# Shaping a minibinder against an actinomycete DNA-binding domain

Target, the replication region DNA-binding N-terminal domain from Actinomycetes: MSDRTPAEVLLQARRRDSQAKRGKVLATLDDMFRRGDPVSFTAVAKRAGVSHWLVYADGVREHIDAARTQQDRKPHRDQQTGLAPSTASLNTDLELTRTDNSKLRAERDQLKAALRRRLGEQLNQLSNQSLVDRVDELAEHNQRLAAEADRLRTDNDTLRQRLAEAEEDLTGVRAALRRMMHHKNTADPAG

Starting binder, 63 residues: GPMTPEEFAEFKERAFDDFFAELEAREARGESGDDDEVDEEIESFPLRMQIEEIRFLLARLAQ

Computed backbone of the complex, before any changes:
């Protein structure tokens, strides 16, 4: 899954540079939060000496949002909640952009669900193919074992037959030897 | 046909560079909107990129 191409190498180098600047931003954020300074995206960017866009980047933005949320939870925070700014600056362009972003969020969520379903189907297919491969392997092994068992059975039968023939020959030789000993005692005339 | 992973990575890099270059140029011309408009525009960019990436992945899984 992770063979790197030349484009991926260049992207990784760009990520390292951005990551160093991210560390600077996060340290600045921690310092501002510890001091009780108001946290905003513009204030963090100015204090860290980084571009405005870096504080909005994935991974950095989430930390700034979390710090702002924690500042809003302080019990003495006197926000005068009756002055929520959501409707105070009506702007047709802003409302259109917010509506478009809401549609984008809905589309993203639908696509995430589709991706999750497709990945689950792919995993099921791979698991089923792995089981088919194992069944084929076991069938081949079973055939090899059966052939070997048949070969050993045939060899065993052959060896038993040869043993029986050798025992029969030995019995015959012993019987002939006994006859020779009887005939030797009754000496055959030359003749 | 569908993009290769290398083509998609270049597409993402170009889109990122173009978006921030446009915002920087707009600020240099004094044409930035108010903070709420800038916030909303900046939020739309990662949403569009996530959509494109999921579409790319779905297309790869289809083939």
């Amino acid at each position: 899954m992770s063979d790197r191409t030349p484009a991926e190498v260049l992207l990784q180098a760009r990520r390292r540079d951005s990551q160093a600047k991210r560390g600077k931003v996060l340290a600045t954020l921690d310092d501002m939060f510890r001091r009780g300074d108001p946290v905003s995206f513009t204030a963090v960017a100015k204090r860290a000496g980084v571009s405005h866009w870096l504080v909005y980047a994935d991974g950095v933005r989430e930390h700034i949002d979390a710090a702002r949320t924690q500042q809003d939870r302080k019990p003495h925070r006197d926000q005068q909640t009756g002055l929520a700014p959501s409707t105070a600056s009506l702007n047709t362009d802003l409302e259109l952009t917010r509506t478009d972003n809401s549609k984008l969020r809905a589309e993203r969520d639908q696509l995430k669900a589709a991706l999750r379903r497709r990945l689950g189907e792919q995993l099921n297919q791979l698991s089923n193919q792995s089981l088919v491969d194992r069944v084929d392997e076991l069938a081949e092994h079973n055939q090899r074992l059966a052939a070997e068992a048949d070969r050993l059975r045939t060899d065993n039968d052959t060896l038993r037959q040869r043993l029986a023939e050798a025992e029969e020959d030995l019995t015959g030789v012993r019987a002939a030897l006994r006859r020779m000993m009887h005939h030797k005692n009754t000496a055959d005339p030359a003749g | 046909g569908p993009m290769t992973p290398e083509e998609f990575a270049e597409f993402k890099e170009r889109a990122f560079d173009d978006f921030f270059a446009e915002l920087e140029a707009r600020e240099a011309r004094g044409e930035s909107g108010d903070d709420d408009e800038v916030d909303e525009e900046i939020e739309s960019f990662p949403l569009r990129m996530q959509i494109e990436e999921i579409r790319f992945l779905l297309a790869r899984l289809a083939q």

The binder's second helix lies along a target helix running from L90 to Q122, where leucines alternate with charged side chains. Both binder helices also reach a second target patch around W53 and Y56. Every structure and effect described here comes from comparing computer predictions, and none is measured.

Each trial mutates the running best, which is initially the starting binder. Mutations always refer to binder residues.

## The middle of the second helix and its neighbours

Trial 1 combines E24P, I42L and Q50F. Binder E24 grazes target W53, I42 rests on target Y56, and Q50 hydrogen-bonds to target R108. Together the mutations are predicted to make the binder far less sticky, and they are dropped. No reliable pose emerges, so there are no new contacts to read. Proline may disrupt the first helix, but the three effects cannot be separated.

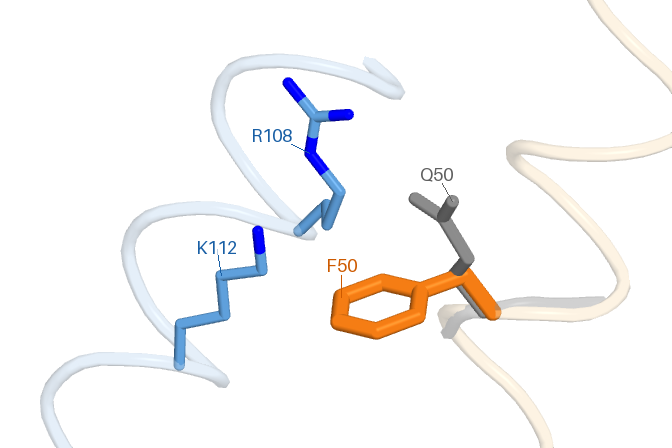
Q50F beside target R108 and K112, with the old side chain in gray, the new one in orange and target residues in blue. The close-ups each come from a single predicted structure, whose polar contacts are dashed; the text counts only contacts that most of the models share.

Trial 2 makes L47V alone, at a leucine lying against target N101, L104, R105 and R108. The modelled interaction is essentially undisturbed, and the running best stays. Valine loses N101 but keeps the others, which suggests that a smaller hydrophobic side chain can cover what matters here.

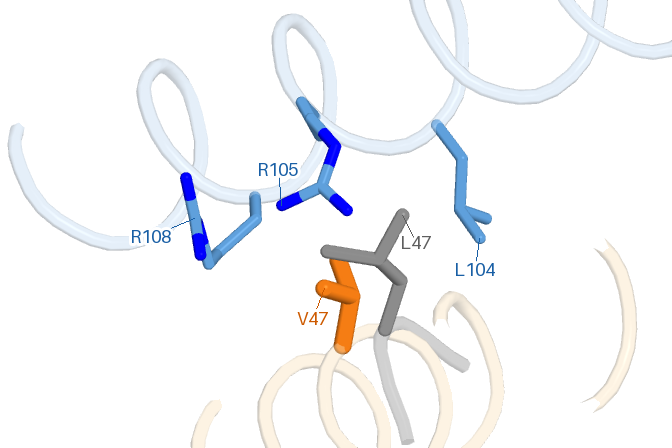
L47V with target L104, R105 and R108.

Trial 3 tries E24L, I42T and I54M. Binder E24 and I42 sit by target W53 and Y56, while I54 nestles among target L111, K112 and L115. The variant is predicted to be a worse binder than the running best and is set aside. Its placement is uncertain. Threonine offers less hydrophobic surface and methionine is more flexible, but neither can be singled out.

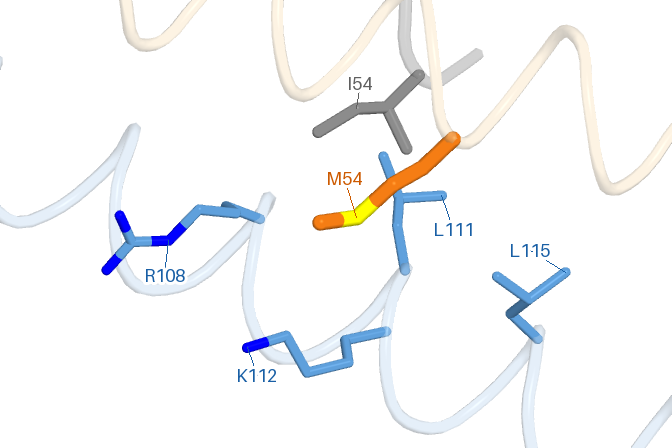
I54M with target R108, L111, K112 and L115.

## The aromatic patch and the arginines

Trial 4 brings F20Q, E43I and L58I. Binder F20 leans on target W53, E43 forms salt bridges with target R61 and R105, and L58 touches target A114 and L115. Predicted stickiness falls sharply, so none is kept. The complex has no dependable arrangement; losing an aromatic contact and a charge partner together is a plausible cause.

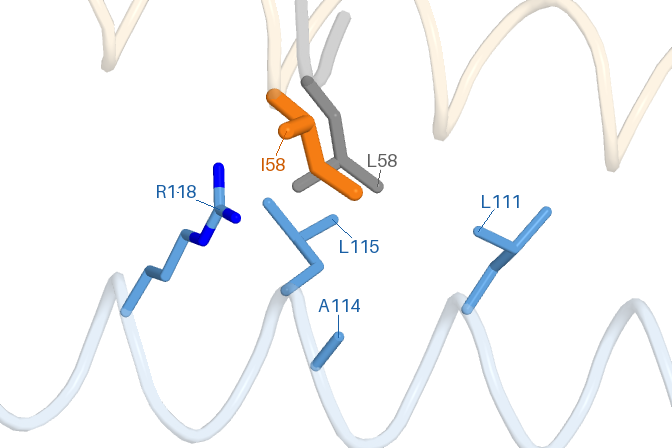
L58I with target L111, A114, L115 and R118.

Trial 5 makes F20Y, E43D and I51L. It revisits the binder's contacts with target W53, R61 and R105, and adds I51, which sits among target L104, E107, R108 and L111. The computed interaction is badly undermined, and the mutations are discarded. Again no clear pose results. Each swap preserves chemical class, so exact shape and reach may matter at one or more of these positions.

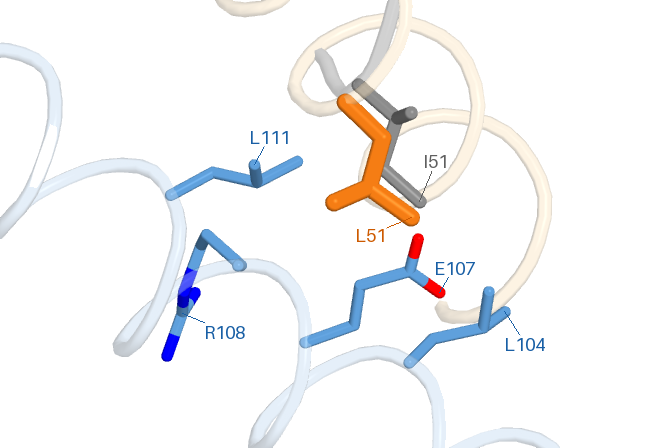
I51L with target L104, E107, R108 and L111.

## The edges and the leucine stripe

Trial 6 combines D17Y, E27F and L61Q. Binder D17 pairs with target R14, E27 has no steady partner, and L61 lies against target R118, L119 and Q122. The variant is predicted to bind about as well as the running best, which stays. Y17 finds no lasting contact and Q61 keeps only L119, while F27 reaches target K46 and H52. Gains and losses may cancel, or these outlying contacts may count for little.

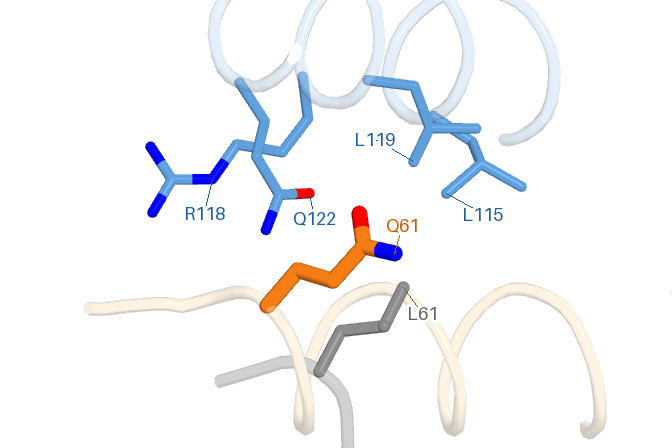
L61Q with target L115, R118, L119 and Q122.

Trial 7 tests I54V, shortening the side chain that meets target L111, K112 and L115. In the prediction the binder is about as sticky as before, and the mutation is not adopted. Valine keeps the same partners, and binder L23 now touches target H52. The extra carbon of isoleucine appears dispensable.

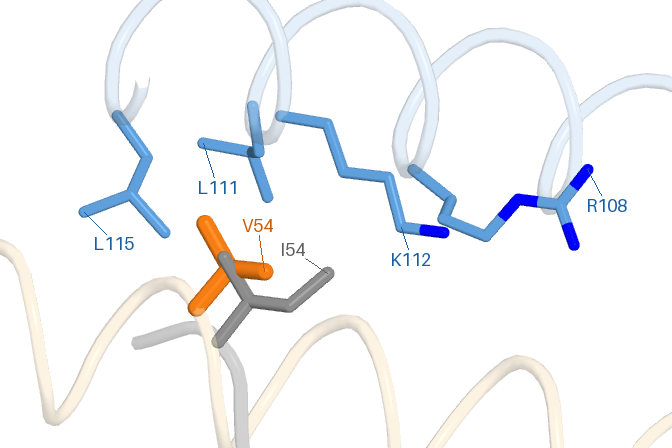
I54V with target R108, L111, K112 and L115.

## Around target H52

Trial 8 makes E24D, at the glutamate that only brushes target W53. The predicted interaction is reinforced, and this becomes the running best. D24 hydrogen-bonds to target S51 and H52, including the H52 backbone. Binder L23 and E27 also settle against target H52 and K46, while E37 leaves target L94. The shorter side chain probably holds its carboxylate at the right distance for the start of this target helix, where exposed backbone NH groups welcome a negative charge.

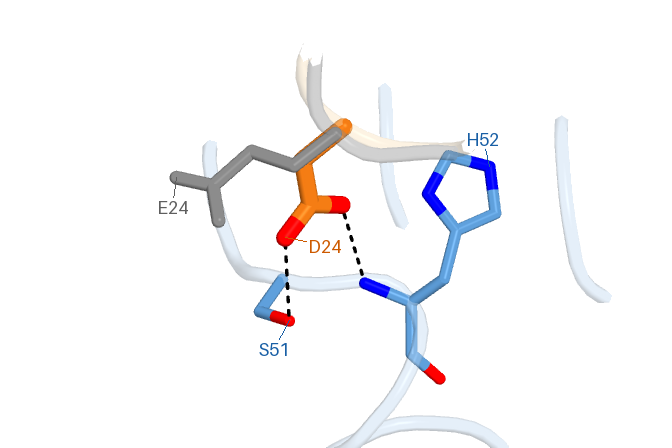
E24D with target S51 and H52.

Trial 9 joins I42R, I54V and L61A. Binder I42 rests on target Y56, I54 on target L111, K112 and L115, and L61 on target R118 and L119. The variant is computed to be a much worse binder and is dropped. R42 turns to target F41 and H52, A61 retains only a backbone hydrogen bond to R118, and binder D24 loses target S51. V54 keeps its partners and was tolerated alone earlier, so suspicion falls on the other two mutations.

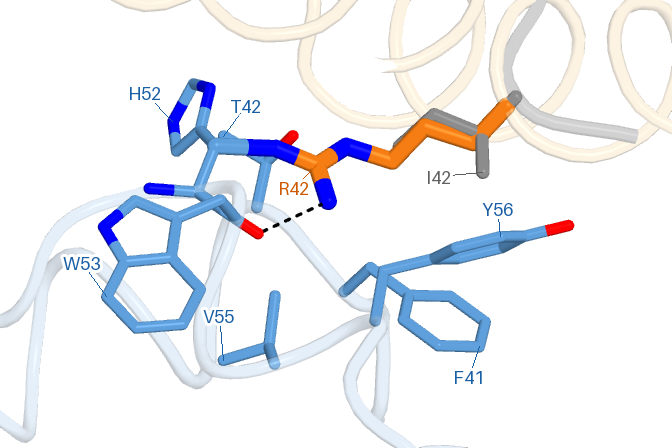
I42R with target F41, T42, H52, W53, V55 and Y56.

## Along the second helix

Trial 10 makes L57Y, where the binder's leucine touches target L115. Modelled stickiness hardly changes, and the running best stands. Tyrosine only skims L115, and binder E27 slips off target H52. Position 57 seems to lie at the rim, where close packing earns little.

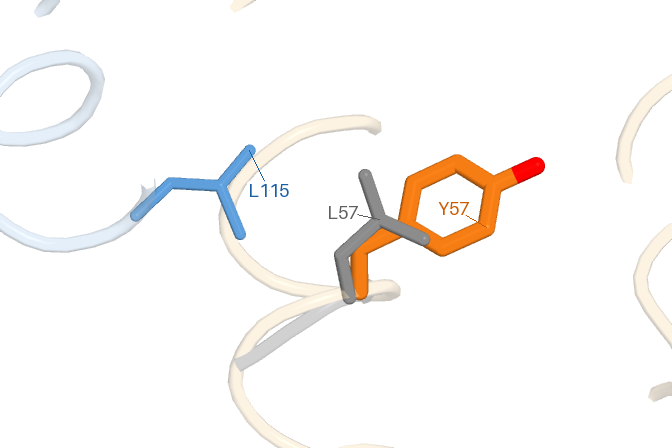
L57Y with target L115.

Trial 11 combines D35E, L47I and Q50A. Binder D35 touches target T42 and pairs with K46, L47 lies on target L104 and R105, and Q50 hydrogen-bonds to target R108. The interaction is predicted to strengthen, and all three are carried forward. E35 trades its salt bridge for a hydrogen bond to target S40, while I47 and A50 both pack against R108. Binder D24 loses its hydrogen bond to target S51. Helix-favoring alanine may let the arginine lie closer, though no mutation can claim the gain alone.

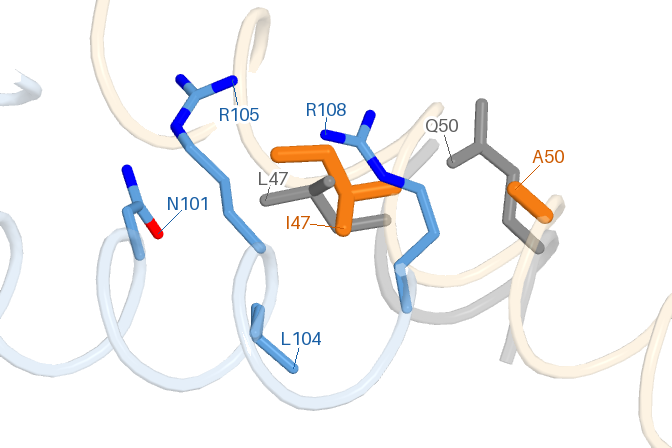
L47I and Q50A with target N101, L104, R105 and R108.

## The acidic stretch and its flanks

Trial 12 tries F20L, D39E and I47M. Binder F20 now contacts target H52, W53 and Y56. D39 hydrogen-bonds to the target F41 backbone and pairs with R68, while I47 covers target L104, R105 and R108. The variant is expected to bind far worse than the running best and is rejected. With no trustworthy pose, the cause stays open among a lost ring, a longer acid and a more flexible hydrophobic side chain.

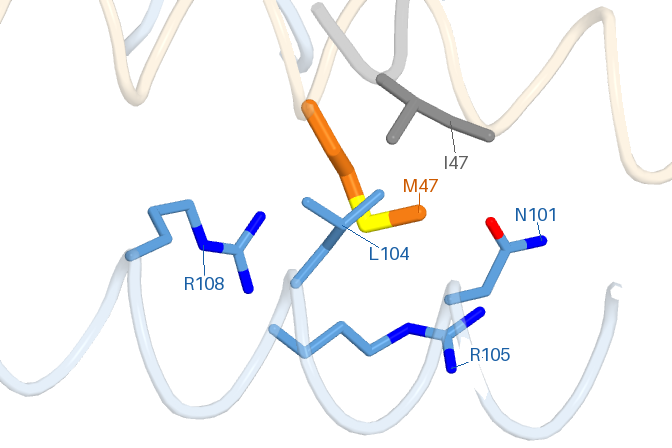
I47M with target N101, L104, R105 and R108.

Trial 13 makes D39E, E40A and L57Q. Binder D39 holds target F41 and R68, E40 pairs with target R98 and hydrogen-bonds to N101, and L57 touches target L115. The binder is predicted to become much less sticky, so the running best stays. E39 keeps R68 but loses the backbone hydrogen bond and approaches the like charge of target D65. A40 gives up the salt bridge and side-chain hydrogen bond, while Q57 still meets L115. The changes at the two acids are the likelier cause.

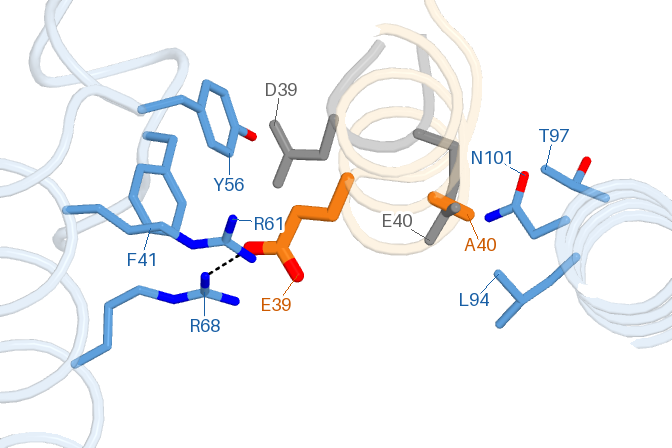
D39E and E40A with target F41, Y56, R61, R68, L94, T97 and N101.

Trial 14 combines F20Y, E43L and L61K. Binder F20 sits against target H52, W53 and Y56, E43 now pairs with target R68 and R105, and L61 meets target R118 and L119. The computed interaction is severely weakened, and nothing is kept. No settled pose is available to explain why. Removing an acid and adding a lysine could both be costly beside target arginines.

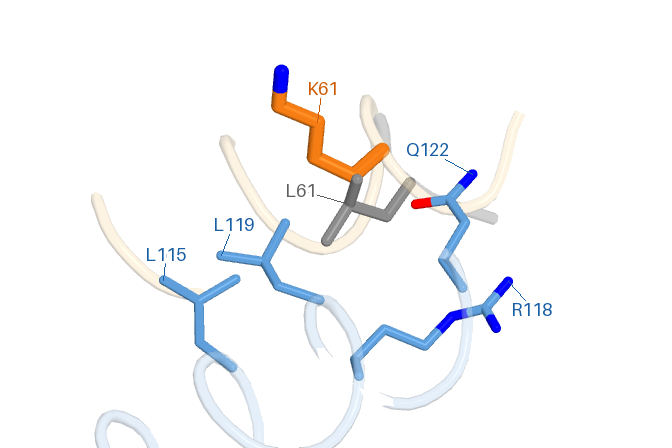
L61K with target L115, R118, L119 and Q122.

## Around target K46

Trial 15 makes E27I alone, at a glutamate that now forms a salt bridge with target K46. The variant is predicted to be a worse binder than the running best and is left behind. I27 touches target H52 instead, and binder D39 loses its packing on target R68. The lost charge pair may explain this. Phenylalanine was tolerated here in trial 6, but it came with other mutations, still reached K46 and had no salt bridge to replace.

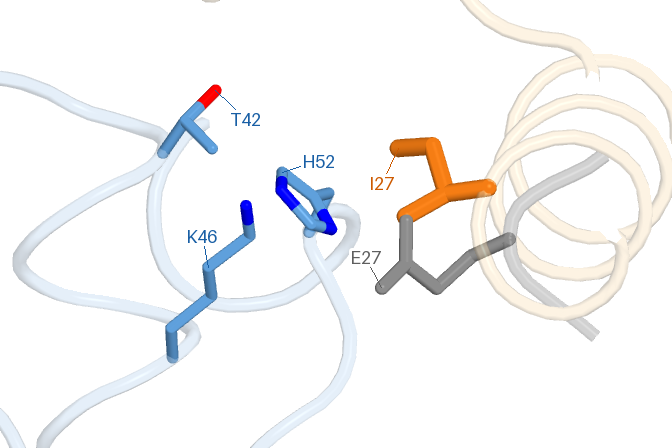
E27I with target T42, K46 and H52.

Trial 16 brings F16R, E35D and P46L. Binder F16 grazes target W53 and Y56, E35 hydrogen-bonds to target S40 and touches T42, and P46 rests on target Y56. Predicted stickiness rises, and all three are kept. R16 packs against W53, the restored D35 pairs with target K46 again, and L46 stays on Y56. Binder D24 also regains its hydrogen bond to target S51. Arginine can lie favorably over a tryptophan ring, and removing proline may steady the helix, but their shares are unknown.

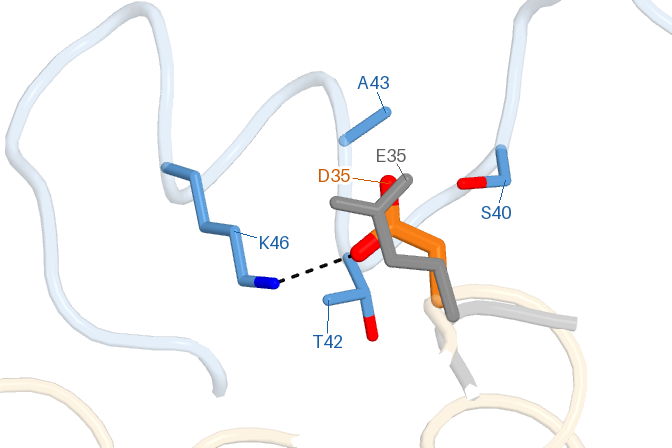
E35D with target S40, T42, A43 and K46.

## The whole interface

The best design overall comes from trial 16: GPMTPEEFAEFKERARDDFFAELDAREARGESGDDDEVDEEIESFLIRMAIEEIRFLLARLAQ

It differs from the start by F16R, E24D, P46L, L47I and Q50A. It is predicted to bind far better, and its modelled interface is confident.

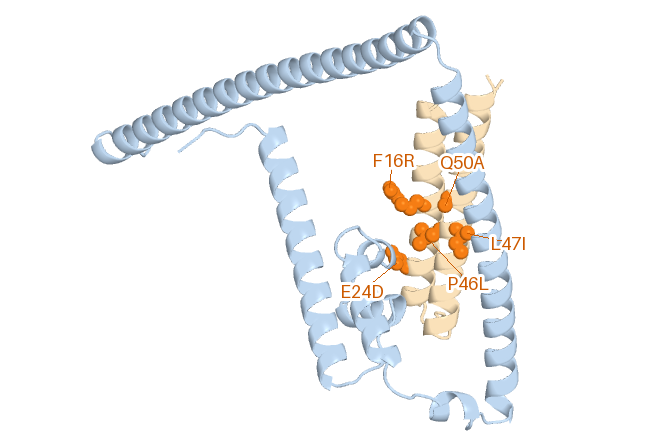
The final complex, with the target in pale blue, the binder in pale orange and side chains that differ from the start as orange spheres.

The predictions favor a hydrophobic stripe at binder positions 47, 51, 54 and 58, facing target L104, L111 and L115. Valine is tolerated at 47 and 54, and the nearby rim accepts alanine at 50 or tyrosine at 57. At the aromatic patch, the favored design places binder R16 and F20 on target W53, and I42 and L46 on target Y56.

Acids supply the polar anchors. The clearest preference is aspartate at binder 24, beside target S51 and H52. Binder E27 and D35 flank target K46, D39 meets the backbone of target F41 and T42, E40 engages target R98 and N101, and E43 pairs with target R61 and R105.

The predictions argue against isoleucine at binder 27. They also discourage replacing F20, I42 or E43, lengthening D39 or stripping E40 of its charge, although those warnings rest only on combined mutations. For this target, they favor keeping the aliphatic stripe and aromatic contacts, with each acid's length matched to its partner.